The target is an ARMC9 CTLH-like domain-containing protein from Hibiscus, possibly a single domain of it.

Target sequence: MENMQHAEELVREYLVFRGFTNTLQAFETELCTDIGKGFQVNKILDLIFAGYIPKFQAEKLVGLFSFFKQCFSSWPETTMLEALSKLEGSVLRCYIVHALQSGRKDKVVEFFGINGNDLLLKSSSDWTPWFAIPYLKNPSMDPQFRVYFSKEWYEALRLSLRNFFSEIFNVTHIL

Starting minibinder sequence: SRRRRRAKRRLRRAFSSELRRIRAVMREIREGARDDGDDPEEAEANLRILEREAPEIEEEYAEPLAALD

Folding the sequences together gives this model.
């Protein structure tokens, strides 16, 4: 709660400092529209699944999760950051699978070129096999990767993200 | 002691298994990039990332192995 209000103030101050008056007005208008619960869970899900992933915007996707990690870093509960990191890993796998299903292997290779070092630092054994996935003949039939191509896994991921952000915004309950 | 020797053997096997996994993935990338005609610079960059992982894993295992001496 205090971190989110502080972040709003910092954004407002930055926009004023830079003279981005049209952007500031739009920011204030959208804040007014979201009165009550604060950050809308549906807007987050739409940014991820209807925006960043279909448009192959991997850096924005990683940036979104980095933003939330920063917002929650002052919280005393470490389990929240662990859950967020686990969900990020699943969302990035969803990105990779989407790129493969769209015939865009090049986006997967690019993704690892940019993010590979960081992923290996966090979980080398979990991510190492994924470096080869753009070169596999039938990754959707490979026992190691098959589950990530299923609709059931995709829907479970969406539900997990919805439940996570709903819980966070309810717990932080902004005045 | 016997318990300490078993722990060392398990740790060495884990280390060897990790290295084999990395090398297998690198082989898959080399072969697939050759077959697909993908951008060789991006494949090579990703291979370099994996190549650096092996010494990082060796460093991770060095301290626990030394502790069992």
């Amino acid at each position: 709660m205090e971190n989110m209000q502080h972040a709003e103030e910092l954004v407002r101050e930055y926009l004023v400092f830079r003279g981005f008056t049209n952007t500031l007005q739009a920011f204030e208008t959208e804040l007014c529209t979201d009165i009550g619960k604060g950050f809308q869970v549906n807007k987050i899900l739409d940014l991820i699944f209807a925006g960043y992933i279909p448009k192959f915007q991997a850096e924005k996707l990683v940036g979104l999760f980095s933003f939330f990690k920063q917002c929650f870093s002052s919280w005393p509960e470490t389990t929240m950051l662990e859950a967020l990191s686990k969900l990020e890993g699943s969302v990035l796998r969803c990105y990779i699978v989407h790129a493969l299903q769209s015939g865009r292997k090049d986006k997967v290779v690019e993704f690892f070129g940019i993010n590979g070092n960081d992923l290996l630092l966090k979980s080398s054994s979990d991510w190492t096999p994924w470096f080869a996935i753009p070169y596999l003949k039938n990754p959707s039939m490979d026992p190691q990767f098959r589950v990530y191509f299923s609709k059931e896994w995709y829907e479970a991921l969406r539900l997990s993200l919805r439940n996570f952000f709903s819980e966070i915004f309810n717990v932080t309950h902004i005045l | 002691s016997r318990r300490r020797r078993r722990a060392k053997r398990r740790l060495r096997r884990a280390f060897s298994s990790e290295l084999r996994r990395i090398r297998a993935v690198m082989r898959e990338i080399r072969e697939g990039a050759r077959d697909d005609g993908d951008d060789p610079e991006e494949a090579e960059a990703n291979l370099r990332i994996l190549e650096r992982e092996a010494p990082e894993i060796e460093e991770e295992y060095a301290e626990p192995l030394a502790a069992l001496d």

Every structure and outcome described here is a computational prediction, and none has been measured in the laboratory.

## Round 1: Positions 42 and 57

With E42→Q + I57→P in the binder's second helix, predicted affinity is much lower. In the parent, E42 rests against target V109 and I57 grazes target S124, but the variant cannot be placed reliably. Proline within a helix removes a backbone hydrogen bond and may distort it, although neither swap is tested alone.

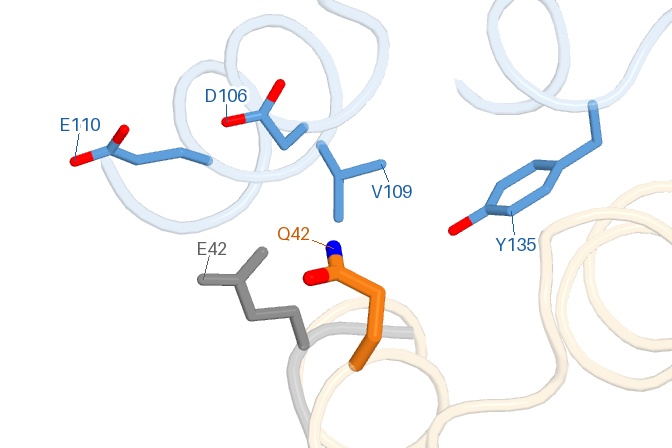
E42→Q is overlaid on the parent's pose near target V109 and Y135, with the old side chain gray, the new one orange and target residues blue. Dashes in these pictures mark polar contacts in a single prediction; some don't hold up in repeat predictions, and the text doesn't count them.

## Round 2: Position 18

E18→L, in the first helix, gives a far lower predicted affinity. The glutamate only brushes target S125, and the leucine variant has no dependable binding pose. So slight a contact does not explain the loss.

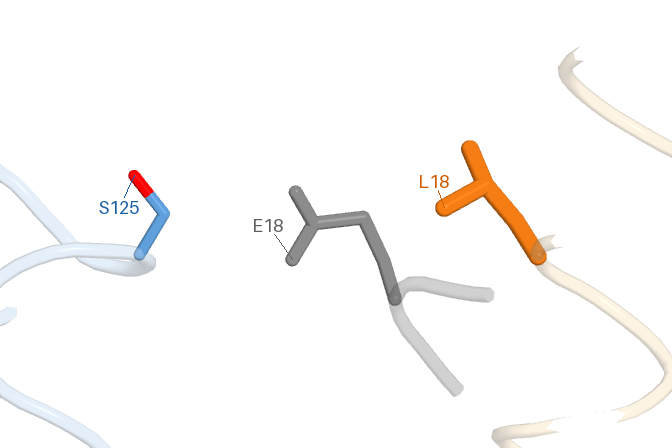
E18→L is overlaid on the parent's pose beside target S125.

## Round 3: Position 28

Predicted affinity is much lower after E28→R. The parent's glutamate, on the first helix, lies against target A132. The swap reverses its charge, but without a trustworthy pose the cause remains unclear.

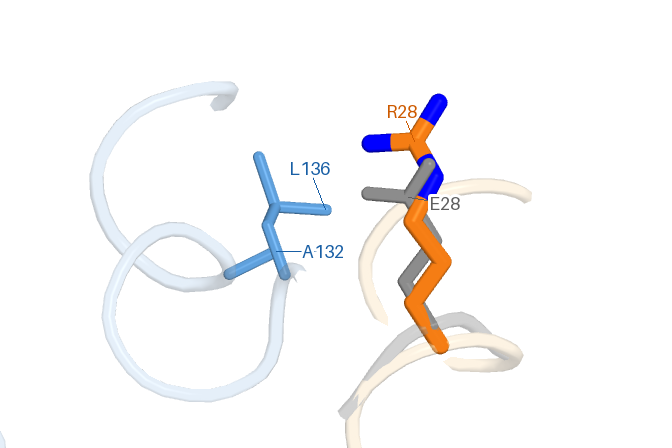
E28→R is overlaid on the parent's pose near target A132 and L136.

## Round 4: Position 49

I49→Q leaves predicted affinity far lower. From the second helix, I49 fits against target G116, N117 and F131, whereas the variant's placement is uncertain. A polar amide is probably a poor substitute for a branched hydrocarbon beside the phenylalanine ring.

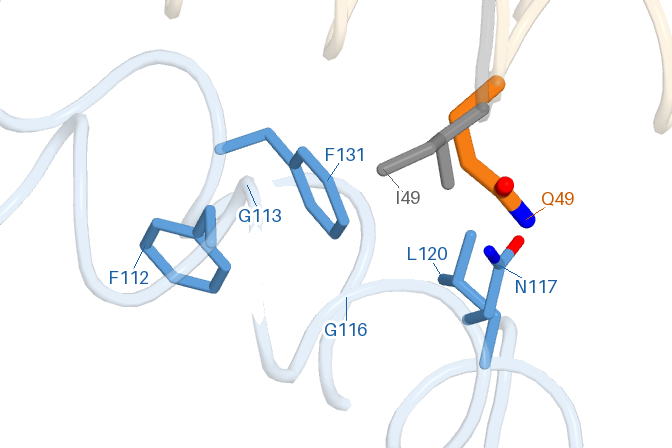
I49→Q is overlaid on the parent's pose among target residues including G116, N117 and F131.

## Round 5: Position 53

For E53→H, in the second helix, predicted affinity is higher. Like glutamate, histidine contacts target L120 and hydrogen-bonds to target S124, and binder E18 now bonds to that serine too. A largely neutral ring may suit the leucine better than a carboxylate while still offering the serine a partner. This variant becomes the parent.

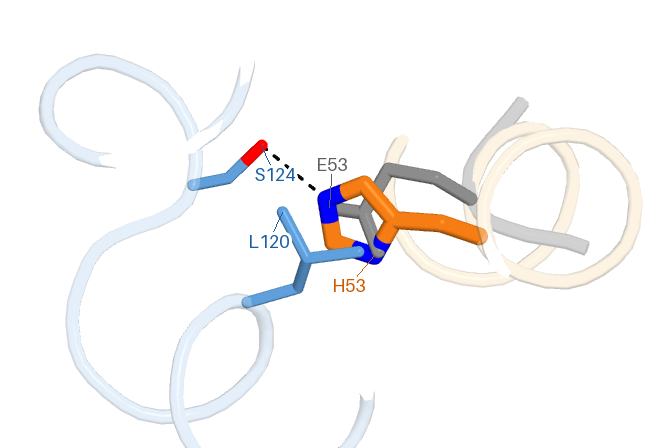
E53→H is shown with target L120 and S124.

## Round 6: Position 28

Made on the new parent, E28→R yields a higher predicted affinity and is carried forward. Arginine keeps the contact with target A132 and extends to target L136, plausibly using the hydrocarbon part of its long side chain. The only difference from round 3 is H53, so the benefit appears to depend on the surrounding design.

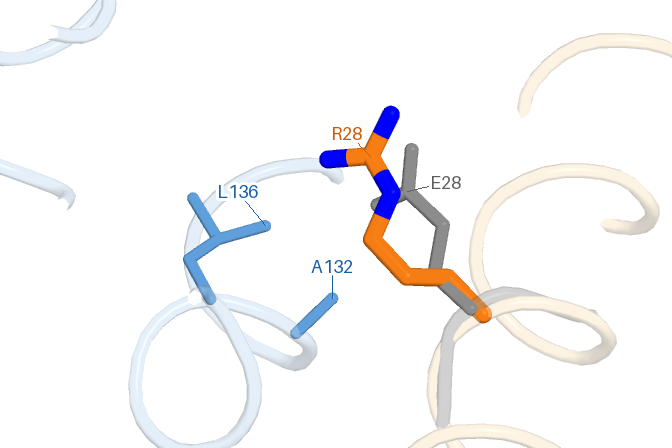
E28→R is shown with target A132 and L136.

## Round 7: Position 33

Predicted affinity is far lower with A33→L. Alanine, late in the first helix, sits against target Y135, but leucine makes no lasting contact with the target. The space beside the tyrosine probably accommodates only a small side chain.

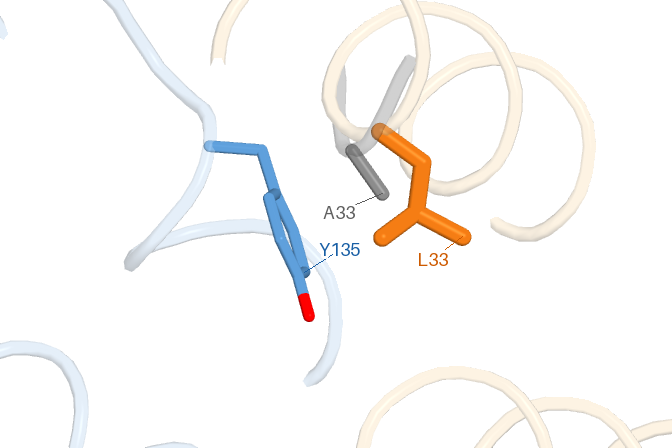
A33→L is shown beside target Y135.

## Round 8: Position 42

E42→P brings a higher predicted affinity and joins the parent. Both residues only skim target V109, so the contacts do not account for the gain. Position 42 lies near the start of the second helix, where proline is often well tolerated and may steady the backbone.

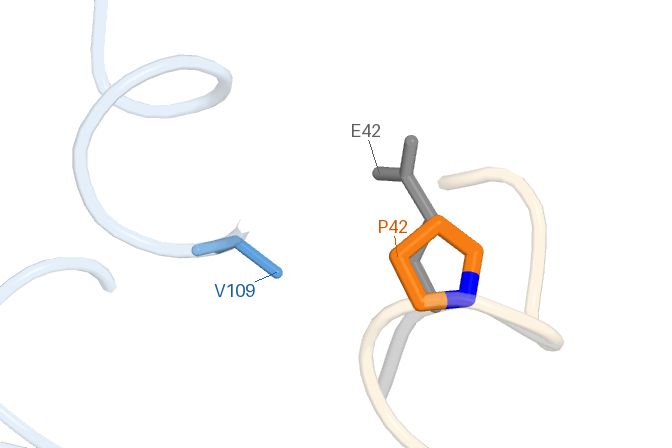
E42→P is shown beside target V109.

## Round 9: Position 10

After R10→Q, predicted affinity is essentially unchanged. Neither side chain at this first-helix position engages the target consistently, which suggests that the charge matters little here. The parent keeps R10.

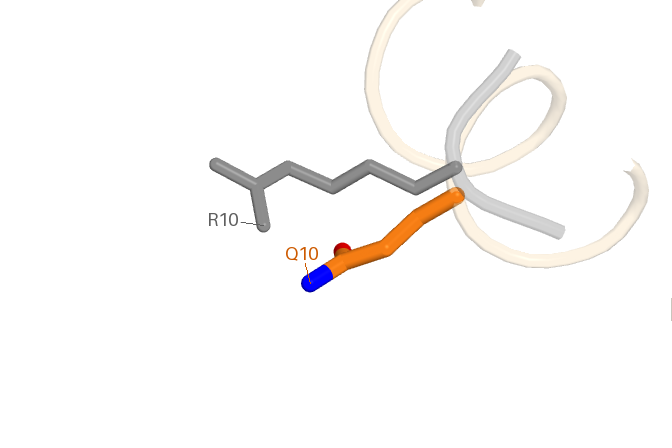
R10→Q is shown with no target residue close enough to draw.

## Round 10: Position 42

P42→L results in a much lower predicted affinity. Leucine presses more closely on target V109 than proline does and adds a backbone hydrogen bond to target Y135. Binder V25, R28 and A43 also gain contacts with target P129, D142 and Y135, respectively, that of R28 being a salt bridge.

However, R28 leaves target A132, and binder N46 loses both its packing on target F112 and its hydrogen bond to the V109 backbone. The binder seems to shift, acquiring contacts that do not repay those it gives up.

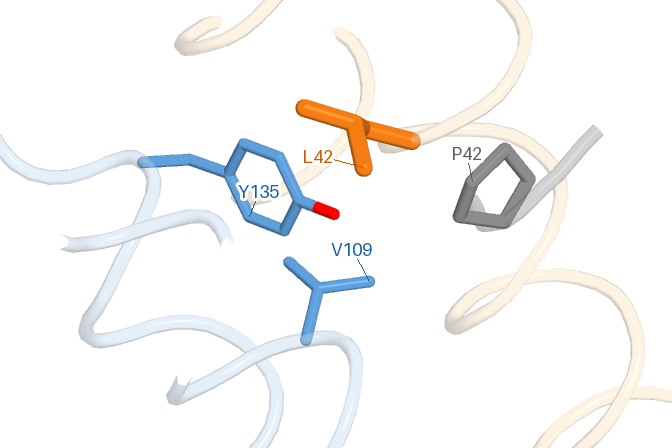
P42→L is shown with target V109 and Y135.

## Round 11: Positions 33 and 49

With A33→S + I49→Q, predicted affinity is far lower. The small serine preserves the contact with target Y135. Glutamine trades isoleucine's packing on target G113, G116, N117 and F131 for a hydrogen bond to the F112 backbone, while binder L50 gains contact with target L120. Round 4 makes glutamine the likelier cause, though a cost from serine cannot be excluded.

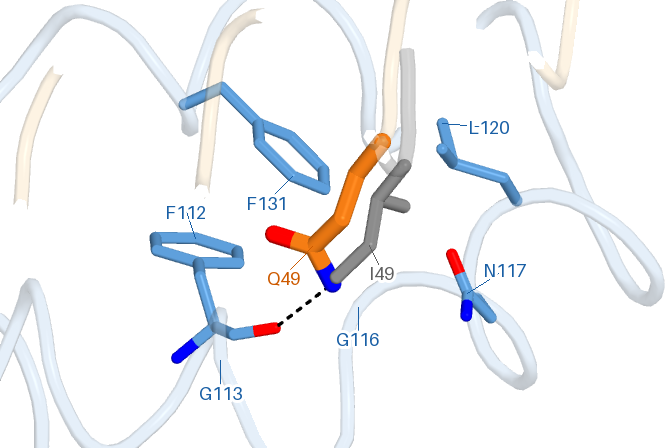
I49→Q is shown among target residues including F112, G113 and F131.

## Round 12: Positions 29 and 46

Predicted affinity is much lower for I29→M + N46→H. Methionine, on the first helix, retains isoleucine's contacts with target F131, A132 and Y135. Histidine, on the second, keeps asparagine's hydrogen bond to the target V109 backbone and adds one to Y135, but loses the G113 backbone bond and the packing on F131.

Binder V25, R28 and A43 rearrange as in round 10, and A33 leaves target Y135. The larger ring may displace the binder, but its effect cannot be separated from that of methionine.

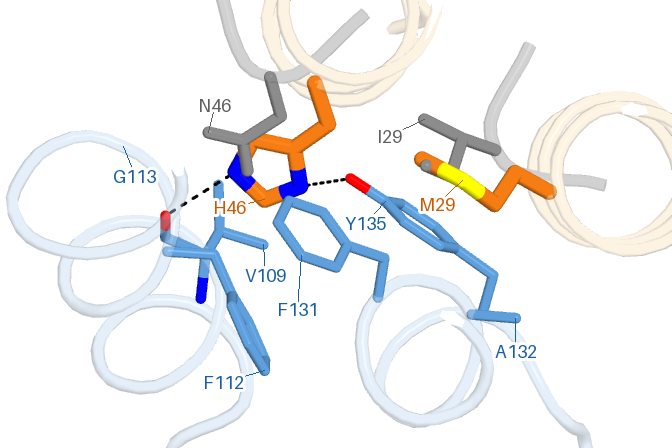
N46→H and I29→M are shown with target residues including V109, F112, F131 and Y135.

## Round 13: Positions 32 and 46

G32→A + N46→D gives a far lower predicted affinity. In the parent, G32 lightly touches target Y135 and N46 bonds to the backbone of target V109 and G113; the variant has no reliable pose. Aspartate lacks the amide group that can donate hydrogen bonds to backbone carbonyls, and alanine might crowd the tyrosine. Either could be responsible.

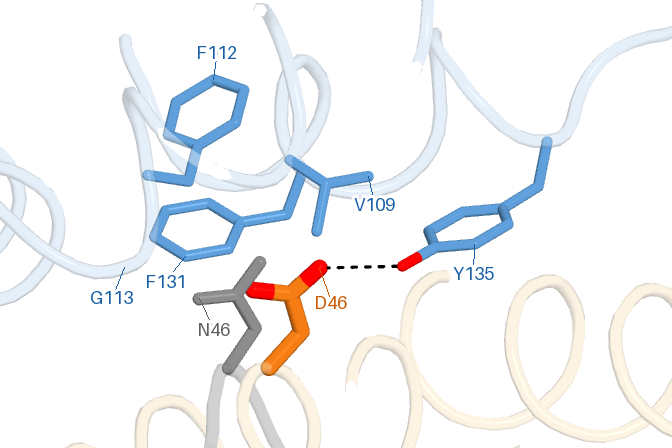
N46→D is shown with target residues including V109, F112 and G113.

## Round 14: Position 27

R27→A leaves predicted affinity about level. This first-helix position makes no persistent target contact with either residue, so the long side chain appears dispensable. The swap is not carried forward.

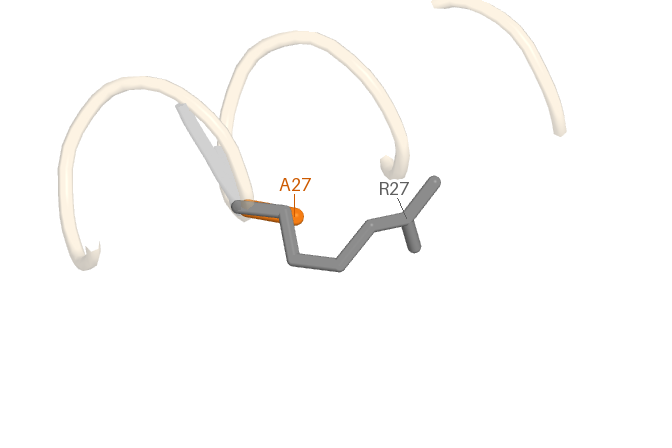
R27→A is shown with no target residue within drawing range.

## Round 15: Positions 25 and 57

Predicted affinity is higher with V25→T + I57→L, and both swaps enter the parent. Threonine rests on target T128 as valine does, and leucine, like isoleucine, only grazes target S124. Binder R21 gains contacts with target T128 and P129, while I49 loses its contact with target G116. A small adjustment in fit may explain the gain, but neither swap can be credited individually.

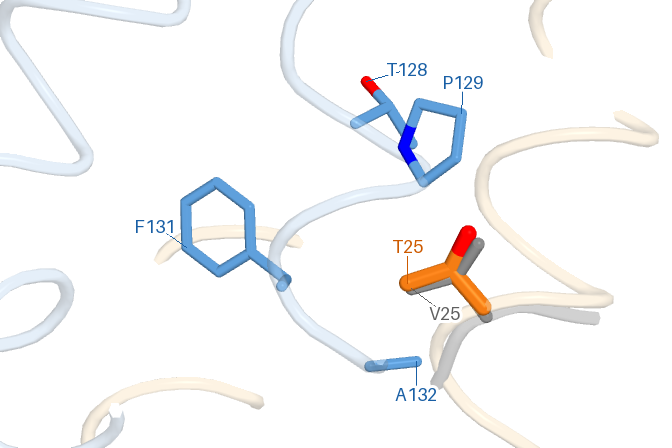
V25→T is shown near target T128, P129, F131 and A132.

## Round 16: Positions 18 and 49

For E18→L + I49→Q, predicted affinity is much lower. Leucine lies closer to target S124 and S125 than glutamate does. Glutamine retains target F131 and bonds to the F112 backbone, but gives up G113 and N117. Although binder R21, T25 and A43 gain contacts, N46 loses its backbone hydrogen bonds to the target and its packing on F112. Each swap is also unfavorable alone in the starting design, so both may contribute.

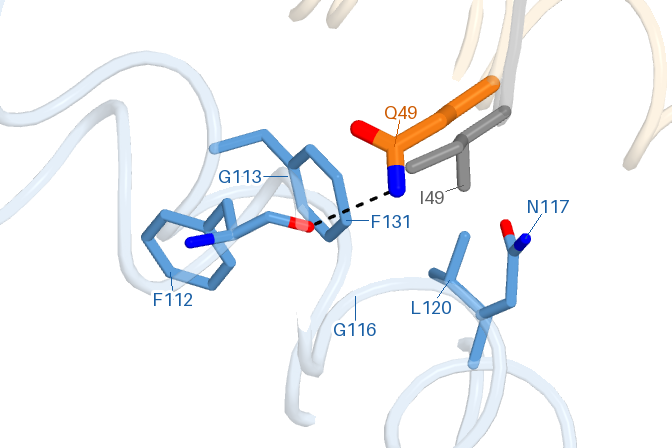
I49→Q is shown with target residues including F112, N117 and F131.

## Round 17: Position 49

I49→F makes predicted affinity far lower. Phenylalanine keeps target N117 and F131 but loses G113. Binder T25 and A43 gain contacts, yet N46 again parts from target V109, F112 and G113. Together with the glutamine variants, this suggests that the site needs isoleucine's compact shape as well as its nonpolar character.

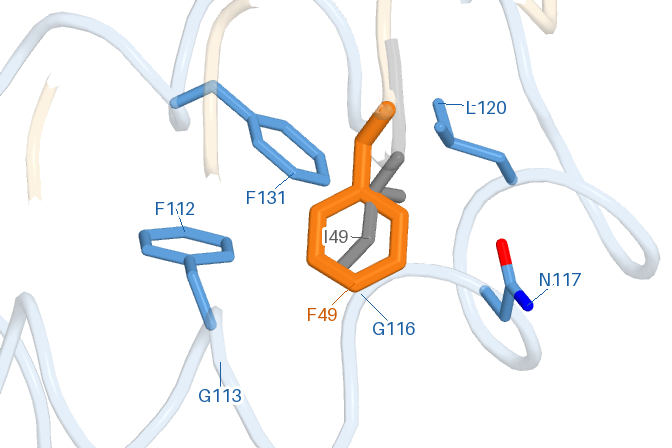
I49→F is shown with target residues including G113, N117 and F131.

## The final design and the target's preferences

The best design overall is the parent from round 15, carrying V25→T + E28→R + E42→P + E53→H + I57→L. Its interface is modelled with confidence, and its predicted affinity is much higher than that of the starting design.

Final sequence: SRRRRRAKRRLRRAFSSELRRIRATMRRIREGARDDGDDPEPAEANLRILERHAPELEEEYAEPLAALD

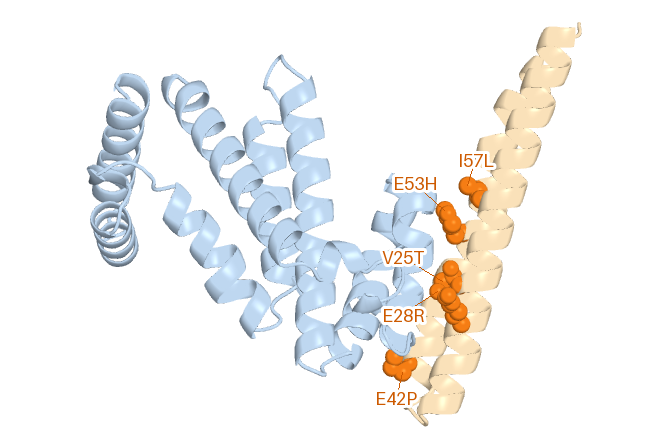
The final complex is shown with the target pale blue, the binder pale orange and the side chains that differ from the start as orange spheres.

The predictions favor a nonpolar center, with binder I29, I49 and L50 gathered on target F131 and a small residue at position 33 against target Y135. Beside it, they favor asparagine at 46, bonding to the backbone of target V109 and G113. Several variants with much lower predicted affinity weaken this anchor while bringing binder A43 onto Y135, so additional contacts are no guarantee of improvement.

Around the center, the preferred residues are histidine at 53 against target L120 and S124, proline at 42 and, once H53 is present, arginine at 28 across target A132 and L136. T25 and L57 are supported only as a pair. Binder R21, I22 and T25 cover target T128, and D36 and D38 form salt bridges with target K105, although 21, 22, 36 and 38 are never varied. Positions 10 and 27 tolerate the swaps tried.

The predictions argue against leucine at 18, 33 or 42 and against glutamine or phenylalanine at 49. Replacing N46 and placing proline at 57 also look unfavorable, with the reservation that these changes are seen only alongside other swaps.